An arginine near the end of a helix is the landmark of this site on an XRE family transcriptional regulator from Hymenobacter. The binder, an antibody Fv, surrounds it with residues from both chains. All structures and binding outcomes here are computed predictions, with no measurements behind them.

Target sequence: MAAPHSSTFLLELARRLKAVREARGQTLQEVYDETGIHVARLETGRRSVALRTVALLCRYYQVELGQLVAGLEQLLLEQQSQP

Starting design: VH: EVQLQESGPSLVKPSQTLSLTCSVTGDSVSRHGWSWIRKFPGNKLEYMGYIFIKRTRVYHPSLKSRISITRDTSKNQHYLQLSSVTTEDTATYYCANFNGDYWGEGTLVTVSA VL: DIVLTQSPATLSVTPGDSVSLSCRASQSVTSWLHWYQQKSHESPRLLIKYASTLNSGIPSRFSGSGSGTDFTLSINSVETEDFGMYFCQQDSKNPYTFGGGTKLEIK

Predicted structure:
Amino acid sequence: MAAPHSSTFLLELARRLKAVREARGQTLQEVYDETGIHVARLETGRRSVALRTVALLCRYYQVELGQLVAGLEQLLLEQQSQP
Amino acid sequence: EVQLQESGPSLVKPSQTLSLTCSVTGDSVSRHGWSWIRKFPGNKLEYMGYIFIKRTRVYHPSLKSRISITRDTSKNQHYLQLSSVTTEDTATYYCANFNGDYWGEGTLVTVSA
Amino acid sequence: DIVLTQSPATLSVTPGDSVSLSCRASQSVTSWLHWYQQKSHESPRLLIKYASTLNSGIPSRFSGSGSGTDFTLSINSVETEDFGMYFCQQDSKNPYTFGGGTKLEIK
Repeated sequence: MAAPHSSTFLLELARRLKAVREARGQTLQEVYDETGIHVARLETGRRSVALRTVALLCRYYQVELGQLVAGLEQLLLEQQSQP
Repeated sequence: EVQLQESGPSLVKPSQTLSLTCSVTGDSVSRHGWSWIRKFPGNKLEYMGYIFIKRTRVYHPSLKSRISITRDTSKNQHYLQLSSVTTEDTATYYCANFNGDYWGEGTLVTVSA
Repeated sequence: DIVLTQSPATLSVTPGDSVSLSCRASQSVTSWLHWYQQKSHESPRLLIKYASTLNSGIPSRFSGSGSGTDFTLSINSVETEDFGMYFCQQDSKNPYTFGGGTKLEIK
């Protein structure tokens, strides 16, 4: 139901999505205009995002999904194991 | 079997505009981003710029004032225009898809008076 | 601009040798570093993408490693068709840039 607080996972995913957009030389408005996806909201790291949405962005930015998400799962397991 | 083929003049005079065409067969030009890369004498490669899947274009800052990359989906082609050329623009010009899986054969363009 | 420095500039080897080619970036490119081969009179050929992922159709004797600023292309047991130029390329930050290349030649 409700996602946990802004997690290290979501913050790192948001950072990576921003980095990809900037590496492709695009503004937030350009991506919205071309995809219909509100990437500004995703780039805050404050919301869960559907895997399908991330995959659509990867196709749009022409990066591999596996590369974008590599190692993110470690942030969830490490976060859970810390006191 | 995606194939790319550059075409255009092999000799251009200084101050003129270099215009090259990349013809795409085996896939639609609308399904990929497209890049232009050039190789100078001495084996130095320069990434000139690209056109994104839709209409967004990104150019090397040193070329921004004189480069244009466009495409025509009805002809399944994409294009490079480089204005105000000098002898320093002498190079082999390649078209490629953005991800680098498909390259044209390259075309040598010499800029000489 | 991110400068990619490749070393050595020339590497002379006998077929069957195993070799490593270095690419060093002037600032972090994370894993957004790709390797190309270009033989005489041919177009560049993508070998390795994202530092370590072998491109489709590329022989398994090629491999890549590294992240951040230091990257290596390795060729296990060089074959005669492997001689030519090797370039690294980054697409982490505009302008995208290539290294100066390493020439792999027969000893």

Binder residues carry H: for the heavy chain or L: for the light chain, and target residues have no prefix. Numbering runs sequentially along each chain and follows no antibody scheme.

In the starting model that arginine, R24, forms a salt bridge with L:D91, hydrogen bonds to L:Y96, and lies against H:Y50, H:F52, H:F98 and L:W32. CDR-H2 reaches E34 on one flank, while L:K49 and L:Y50 meet E64 on the other. Each step mutates the baseline, meaning the best design so far, and is compared with it.

## Step 1: three polar swaps

H:R55K, H:N99Q and L:T53N leave predicted affinity about the same. H:55 bonds to E34 through its backbone, which lysine can do as well as arginine, and H:99 still only grazes Q62. L:N53 gains a hydrogen bond to Q67, while L:N94 loses one to the A23 backbone. The starting design remains the baseline.

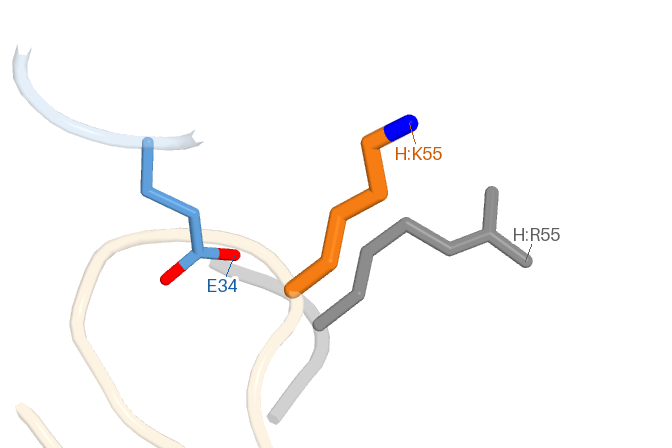
H:R55K beside E34, with the old side chain in gray, the new one in orange and the target in blue. The close-ups each come from a single predicted structure, whose polar contacts are dashed; the description keeps to bonds found in a majority of the models.

## Step 2: CDR-H1 and CDR-L3

The calculation strongly disfavors H:G33A with L:Y96F. In the baseline, the H:G33 backbone bonds to Q62, and L:Y96 bonds to R24 and the A23 backbone. The variant cannot be placed reliably on the target. Loss of the tyrosine hydroxyl is a plausible cause, though the added methyl at H:33 may contribute.

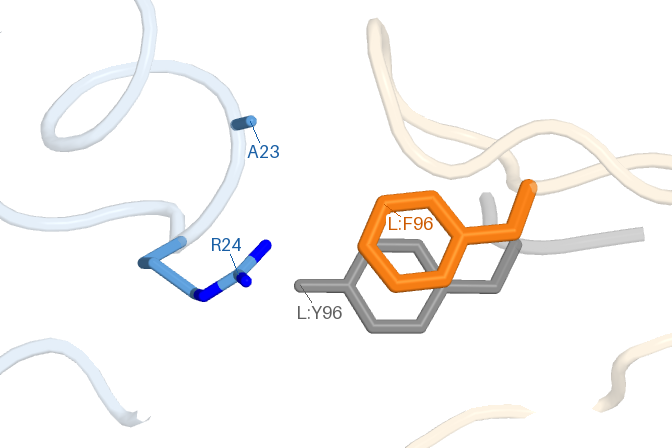
L:Y96F with A23 and R24.

## Step 3: around R24

H:Y50H, L:D91H and L:Y96N make a poorer predicted binder. H:H50 keeps the tyrosine's packing on R24 and its bond to that residue's backbone. However, L:H91 gives up the salt bridge and backbone bond to R24, and the short L:N96 makes no lasting contact. Heavy-chain contacts also shift, but the loss of the arginine's polar partners seems the likelier cost.

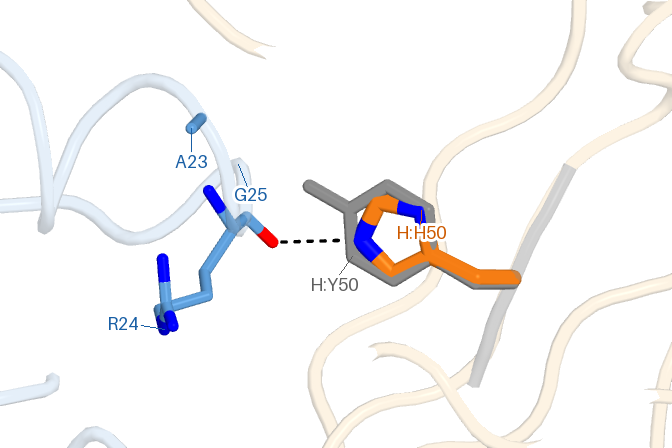
H:Y50H near A23, R24 and G25, with the old binder laid onto the new pose.

## Step 4: longer side chains near Q62

With H:G33R and H:N99M, predicted affinity is lower. The arginine bonds to the Y60 backbone and rests against Y60, Y61 and Q62, and the methionine also reaches Q62. In exchange, Q62 loses its bond from H:G33 and its contact with H:I53, and L:N94 releases A23. The added bulk may displace more useful interactions than it supplies.

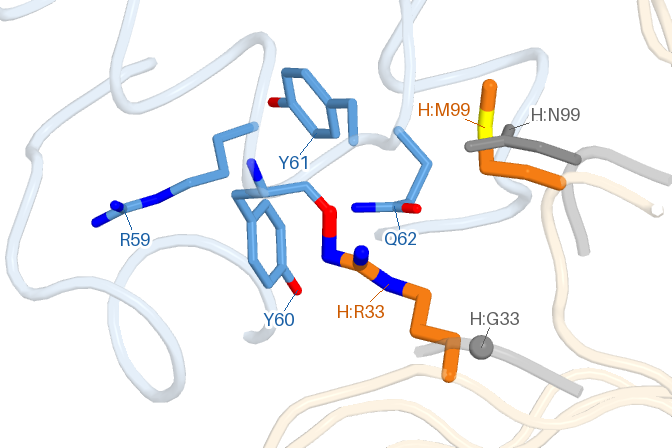
H:G33R and H:N99M alongside R59, Y60, Y61 and Q62.

## Step 5: basic residues in CDR-H2

H:K54R and H:V58K are favored by the calculation. H:R54 lies against E34 and Y60, as the lysine did. The visible change is at H:58, where valine only skimmed R24 and G25. Lysine bonds to the G25 backbone, runs along G25 and Q26, and forms a salt bridge with E30. Its length and charge probably suit this acidic flank, although neither mutation is tested alone. Both enter the baseline.

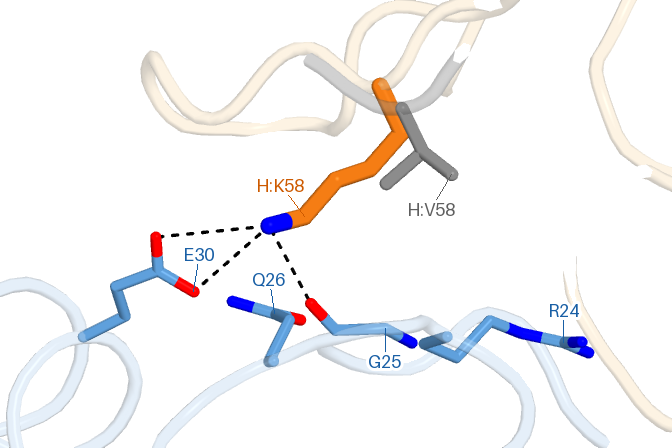
H:V58K with R24, G25, Q26 and E30.

## Step 6: a histidine and two serines

The combination of H:I53H, L:T30S and L:N94S is less likely to bind, by the model. H:53 trades packing against R59 and Q62 for contact with Y60 and a bond to its backbone. L:S94 lacks the asparagine's bond to the A23 backbone, perhaps being too short, and L:30 stays off the target. H:F52 and H:R54 also lose some packing, so the cost has several possible sources.

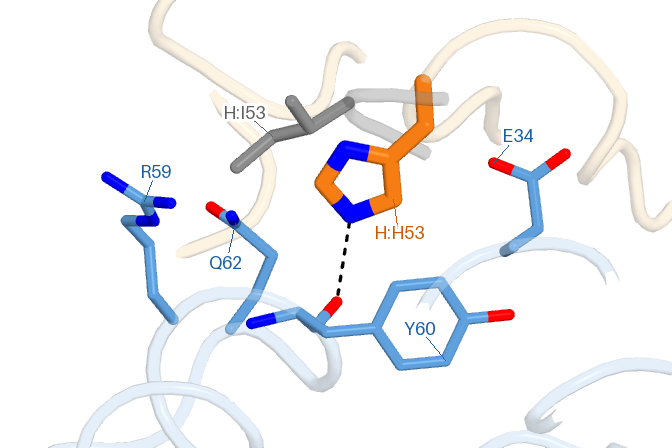
H:I53H among E34, R59, Y60 and Q62.

## Step 7: CDR-H2 and CDR-L3

Predicted affinity is far lower for H:F52W, H:T56R and L:D91F, and no dependable bound structure emerges. In the baseline, H:F52 lies against R24, Q26 and Y60, H:T56 bonds to E34, and L:D91 pairs with R24. Phenylalanine cannot supply that negative charge, and the two larger CDR-H2 side chains may crowd the interface.

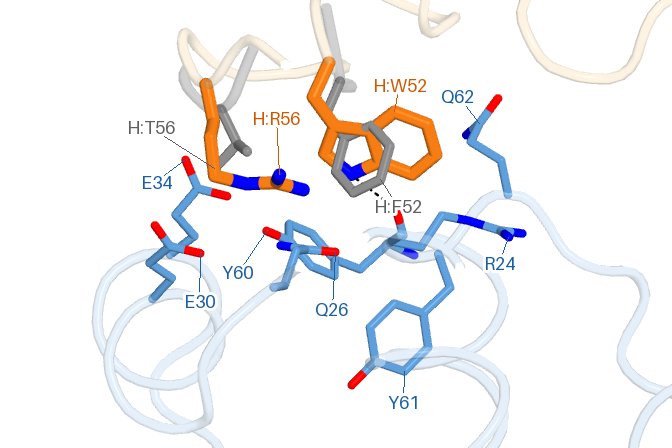
H:F52W and H:T56R with target residues including R24, Q26, E34 and Y60.

## Step 8: both flanks

H:R31N, H:I53H and L:T53I are disfavored by the calculation. H:31 loses a faint contact with R59, H:H53 again turns to Y60, and L:I53 settles against Q67. E34 gains a salt bridge with H:R54 but loses its hydrogen bonds to H:R55 and H:T56. In this setting, the new contacts apparently fail to repay the rearrangement of CDR-H2.

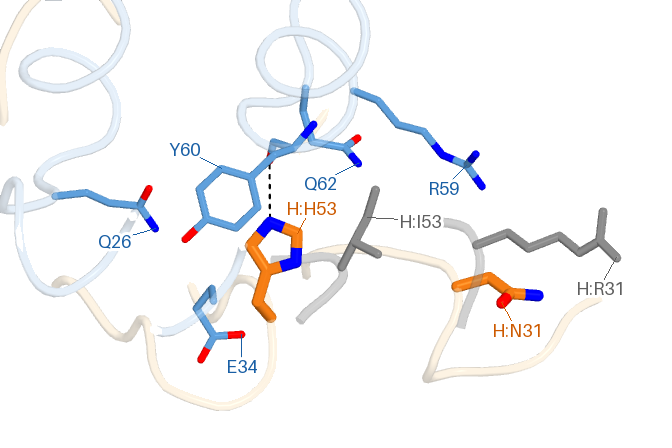
H:I53H and H:R31N with Q26, E34, R59, Y60 and Q62.

## Step 9: the light-chain loops

L:W32E, L:T53N and L:Y96M give a much poorer predicted binder, with no trustworthy placement on the target. The baseline's L:W32 covers V20, A23, R24 and V63, a largely nonpolar patch that probably suits a broad ring better than a carboxylate. Methionine also cannot reproduce the hydrogen bonds of L:Y96. L:T53N, part of the neutral step 1, is the least likely cause.

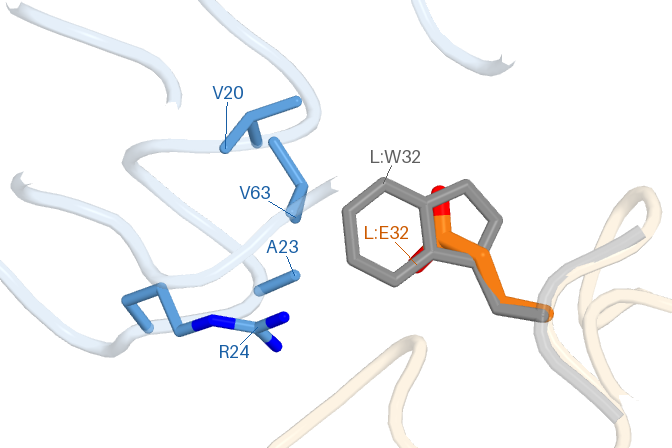
L:W32E against V20, A23, R24 and V63, with the variant laid onto the earlier design's pose.

## Step 10: position 53 in each chain

H:I53H and L:T53I lower predicted affinity. This repeats step 8 without H:R31N, so that mutation is not needed for the drop. Here the histidine gives up R59 and Q62 without finding a stable partner, and L:I53 only brushes E64 and Q67. The bonds from H:R55 and H:T56 to E34 disappear again.

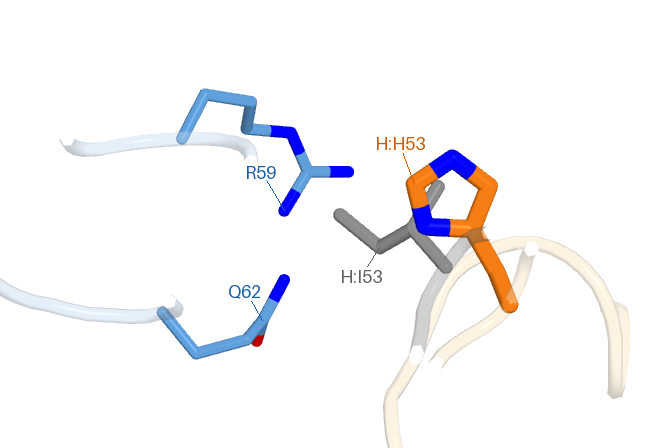
H:I53H beside R59 and Q62.

## Step 11: smaller heavy-chain residues

By the model, H:R31N, H:I53N and H:T56S make binding less likely. H:31 remains marginal, while H:N53 leaves R59 and Q62 for glancing contact with E34 and Y60. H:S56 bonds to Q26 in place of E34. H:R55 exchanges its backbone bond to E34 for a salt bridge, and H:K58 loses E30. Thinner packing and that lost charge pair may account for the result.

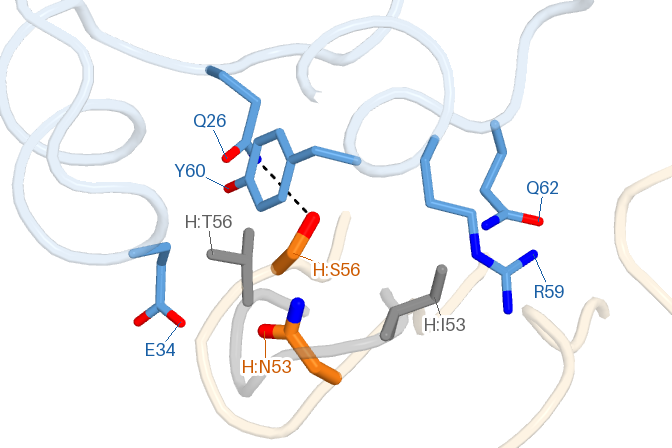
H:T56S and H:I53N with Q26, E34, R59, Y60 and Q62.

## Step 12: serines in CDR-H1 and CDR-L1

The calculation is roughly indifferent to H:G33S with L:T30S. H:S33 leans on Q62 where glycine made a backbone bond, and L:30 remains out of contact. H:I53 loses its packing with Q62, and H:T56 with Q26. A small side chain appears tolerable at H:33, but the baseline stays that of step 5.

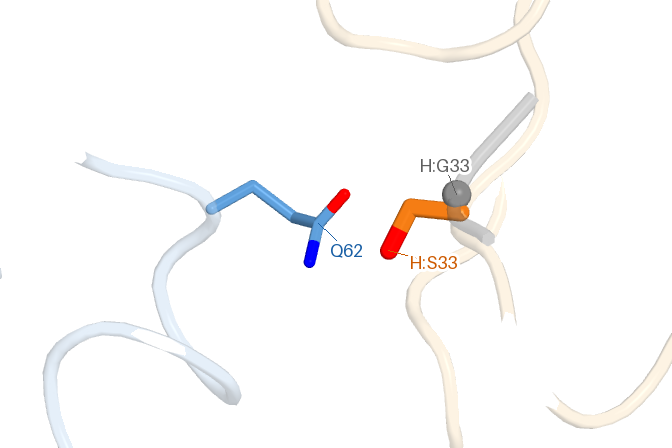
H:G33S next to Q62.

## Step 13: CDR-H1 and CDR-H2

Together, H:H32Q, H:G33S and H:I53H produce a better predicted binder. H:Q32 drops a slight contact with Q62, while H:S33 hydrogen bonds to that residue. H:H53 bonds to the Y60 backbone and packs against both Y60 and Q62, and H:F52 gains Y61 and Q62.

The E34 hydrogen bonds vanish as in steps 8 and 10, so their loss alone does not decide the outcome. Unlike in earlier variants, the histidine keeps contact with Q62, suggesting that its value depends on the neighboring CDR-H1 residues. All three mutations are carried forward.

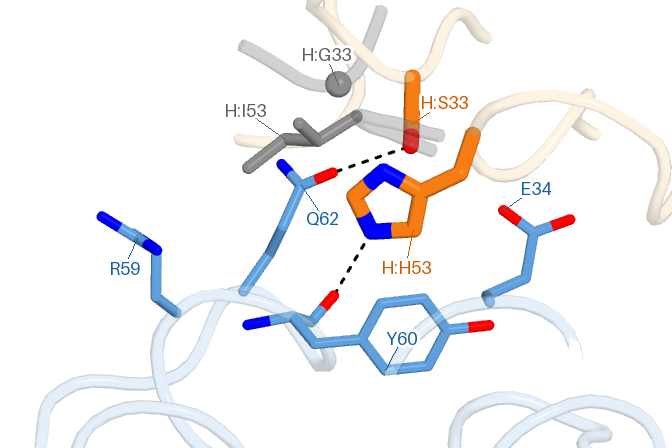
H:I53H and H:G33S with E34, R59, Y60 and Q62.

## Step 14: CDR-H3 and CDR-L2

H:F98Y, H:N99D and L:Y50L are heavily disfavored, and the calculation finds no convincing complex. In the baseline, H:F98 spans R24 and Q62, H:N99 grazes Q62, and L:Y50 bonds to the E64 backbone while covering E64 and Q67. Leucine removes both ring and hydroxyl, a plausible cost, but the added polarity in CDR-H3 could matter too.

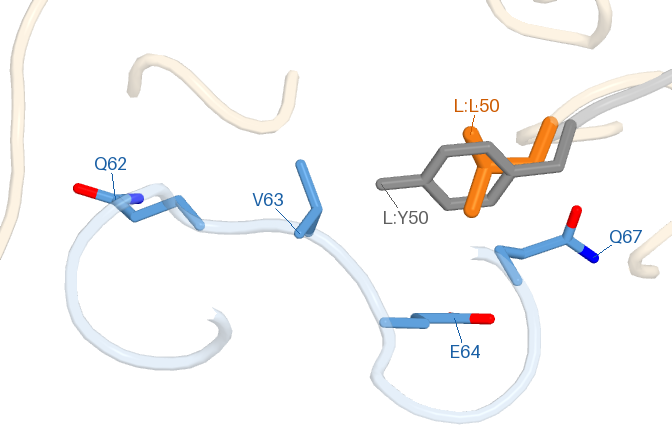
L:Y50L near Q62, V63, E64 and Q67, with the variant laid onto the earlier design's pose.

## Step 15: aromatic exchanges

With H:F52Y and L:Y50F, the design is far less likely to bind, by the model. H:Y52 gains bonds to the Y60 and Y61 backbones but stops packing against Y60, Y61 and Q62. L:F50 loses the bond to the E64 backbone and shifts from Q67 toward V63. The bond from H:S33 to Q62 also goes. Hydroxyl placement seems to matter greatly, though the two effects cannot be separated.

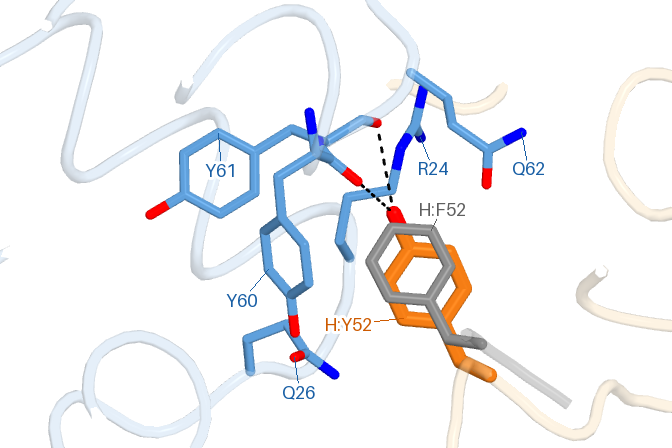
H:F52Y with R24, Q26, Y60, Y61 and Q62.

## Step 16: center and edges

A far poorer predicted binder results from H:R55I, H:F98G and L:T53R. Its bound arrangement is too uncertain to read. H:R55 and L:T53 make only light contact in the baseline, so suspicion falls mainly on H:F98G, which removes the ring against R24 and Q62 and may loosen the loop.

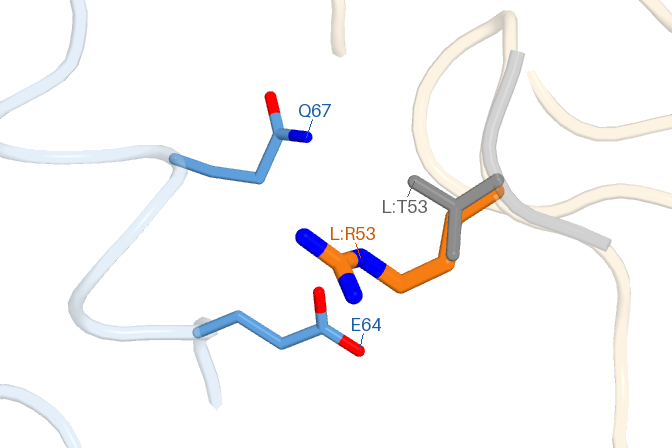
L:T53R near E64 and Q67, with the variant laid onto the earlier design's pose.

## Step 17: peripheral positions

Predicted affinity is higher with H:G100L, H:D101E and L:T53I. Neither heavy-chain position holds a contact with the target before or after, and L:53 still just brushes Q67. Elsewhere, H:F52 loses its packing with Y60, and L:D91 its backbone bond to R24. The contacts do not explain the gain. All three mutations join the baseline.

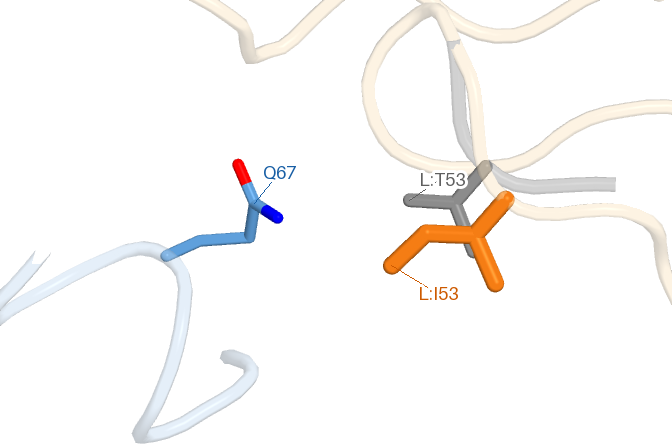
L:T53I beside Q67.

## The resulting design

The best design overall comes from step 17: VH: EVQLQESGPSLVKPSQTLSLTCSVTGDSVSRQSWSWIRKFPGNKLEYMGYIFHRRTRKYHPSLKSRISITRDTSKNQHYLQLSSVTTEDTATYYCANFNLEYWGEGTLVTVSA VL: DIVLTQSPATLSVTPGDSVSLSCRASQSVTSWLHWYQQKSHESPRLLIKYASILNSGIPSRFSGSGSGTDFTLSINSVETEDFGMYFCQQDSKNPYTFGGGTKLEIK

It carries H:H32Q, H:G33S, H:I53H, H:K54R, H:V58K, H:G100L, H:D101E and L:T53I. It is a far better predicted binder than the start, and its interface is modelled with confidence.

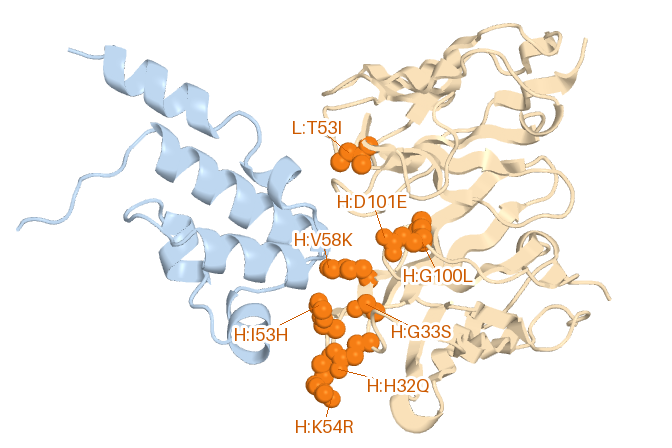
The whole final complex, with the target in pale blue, the binder in pale orange and side chains that differ from the start as orange spheres.

## What this target wants

The predictions favor keeping the original surroundings of R24: an acid at L:91, a hydrogen-bonding tyrosine at L:96, phenylalanines at H:52 and H:98, and a partner for its backbone at H:50. Nearby, they favor tryptophan at L:32 over V20, A23 and V63, asparagine at L:94 for the A23 backbone, and tyrosine at L:50 for E64 and Q67. L:K49 pairs with E64 but is never varied.

The room for predicted gains appears to lie around this core. Long basic residues at H:54 and H:58 are favored on the acidic flank, although the final model retains only G25 packing for H:K58. Near Y60 and Q62, histidine at H:53 is favored only in the company of H:Q32 and H:S33.

The calculation disfavors combinations that strip R24 of its polar partners, remove interface rings, add or delete their hydroxyls, or put a bulky residue at H:33. Because every step changes several residues, these preferences are firmer for the combinations than for any single mutation.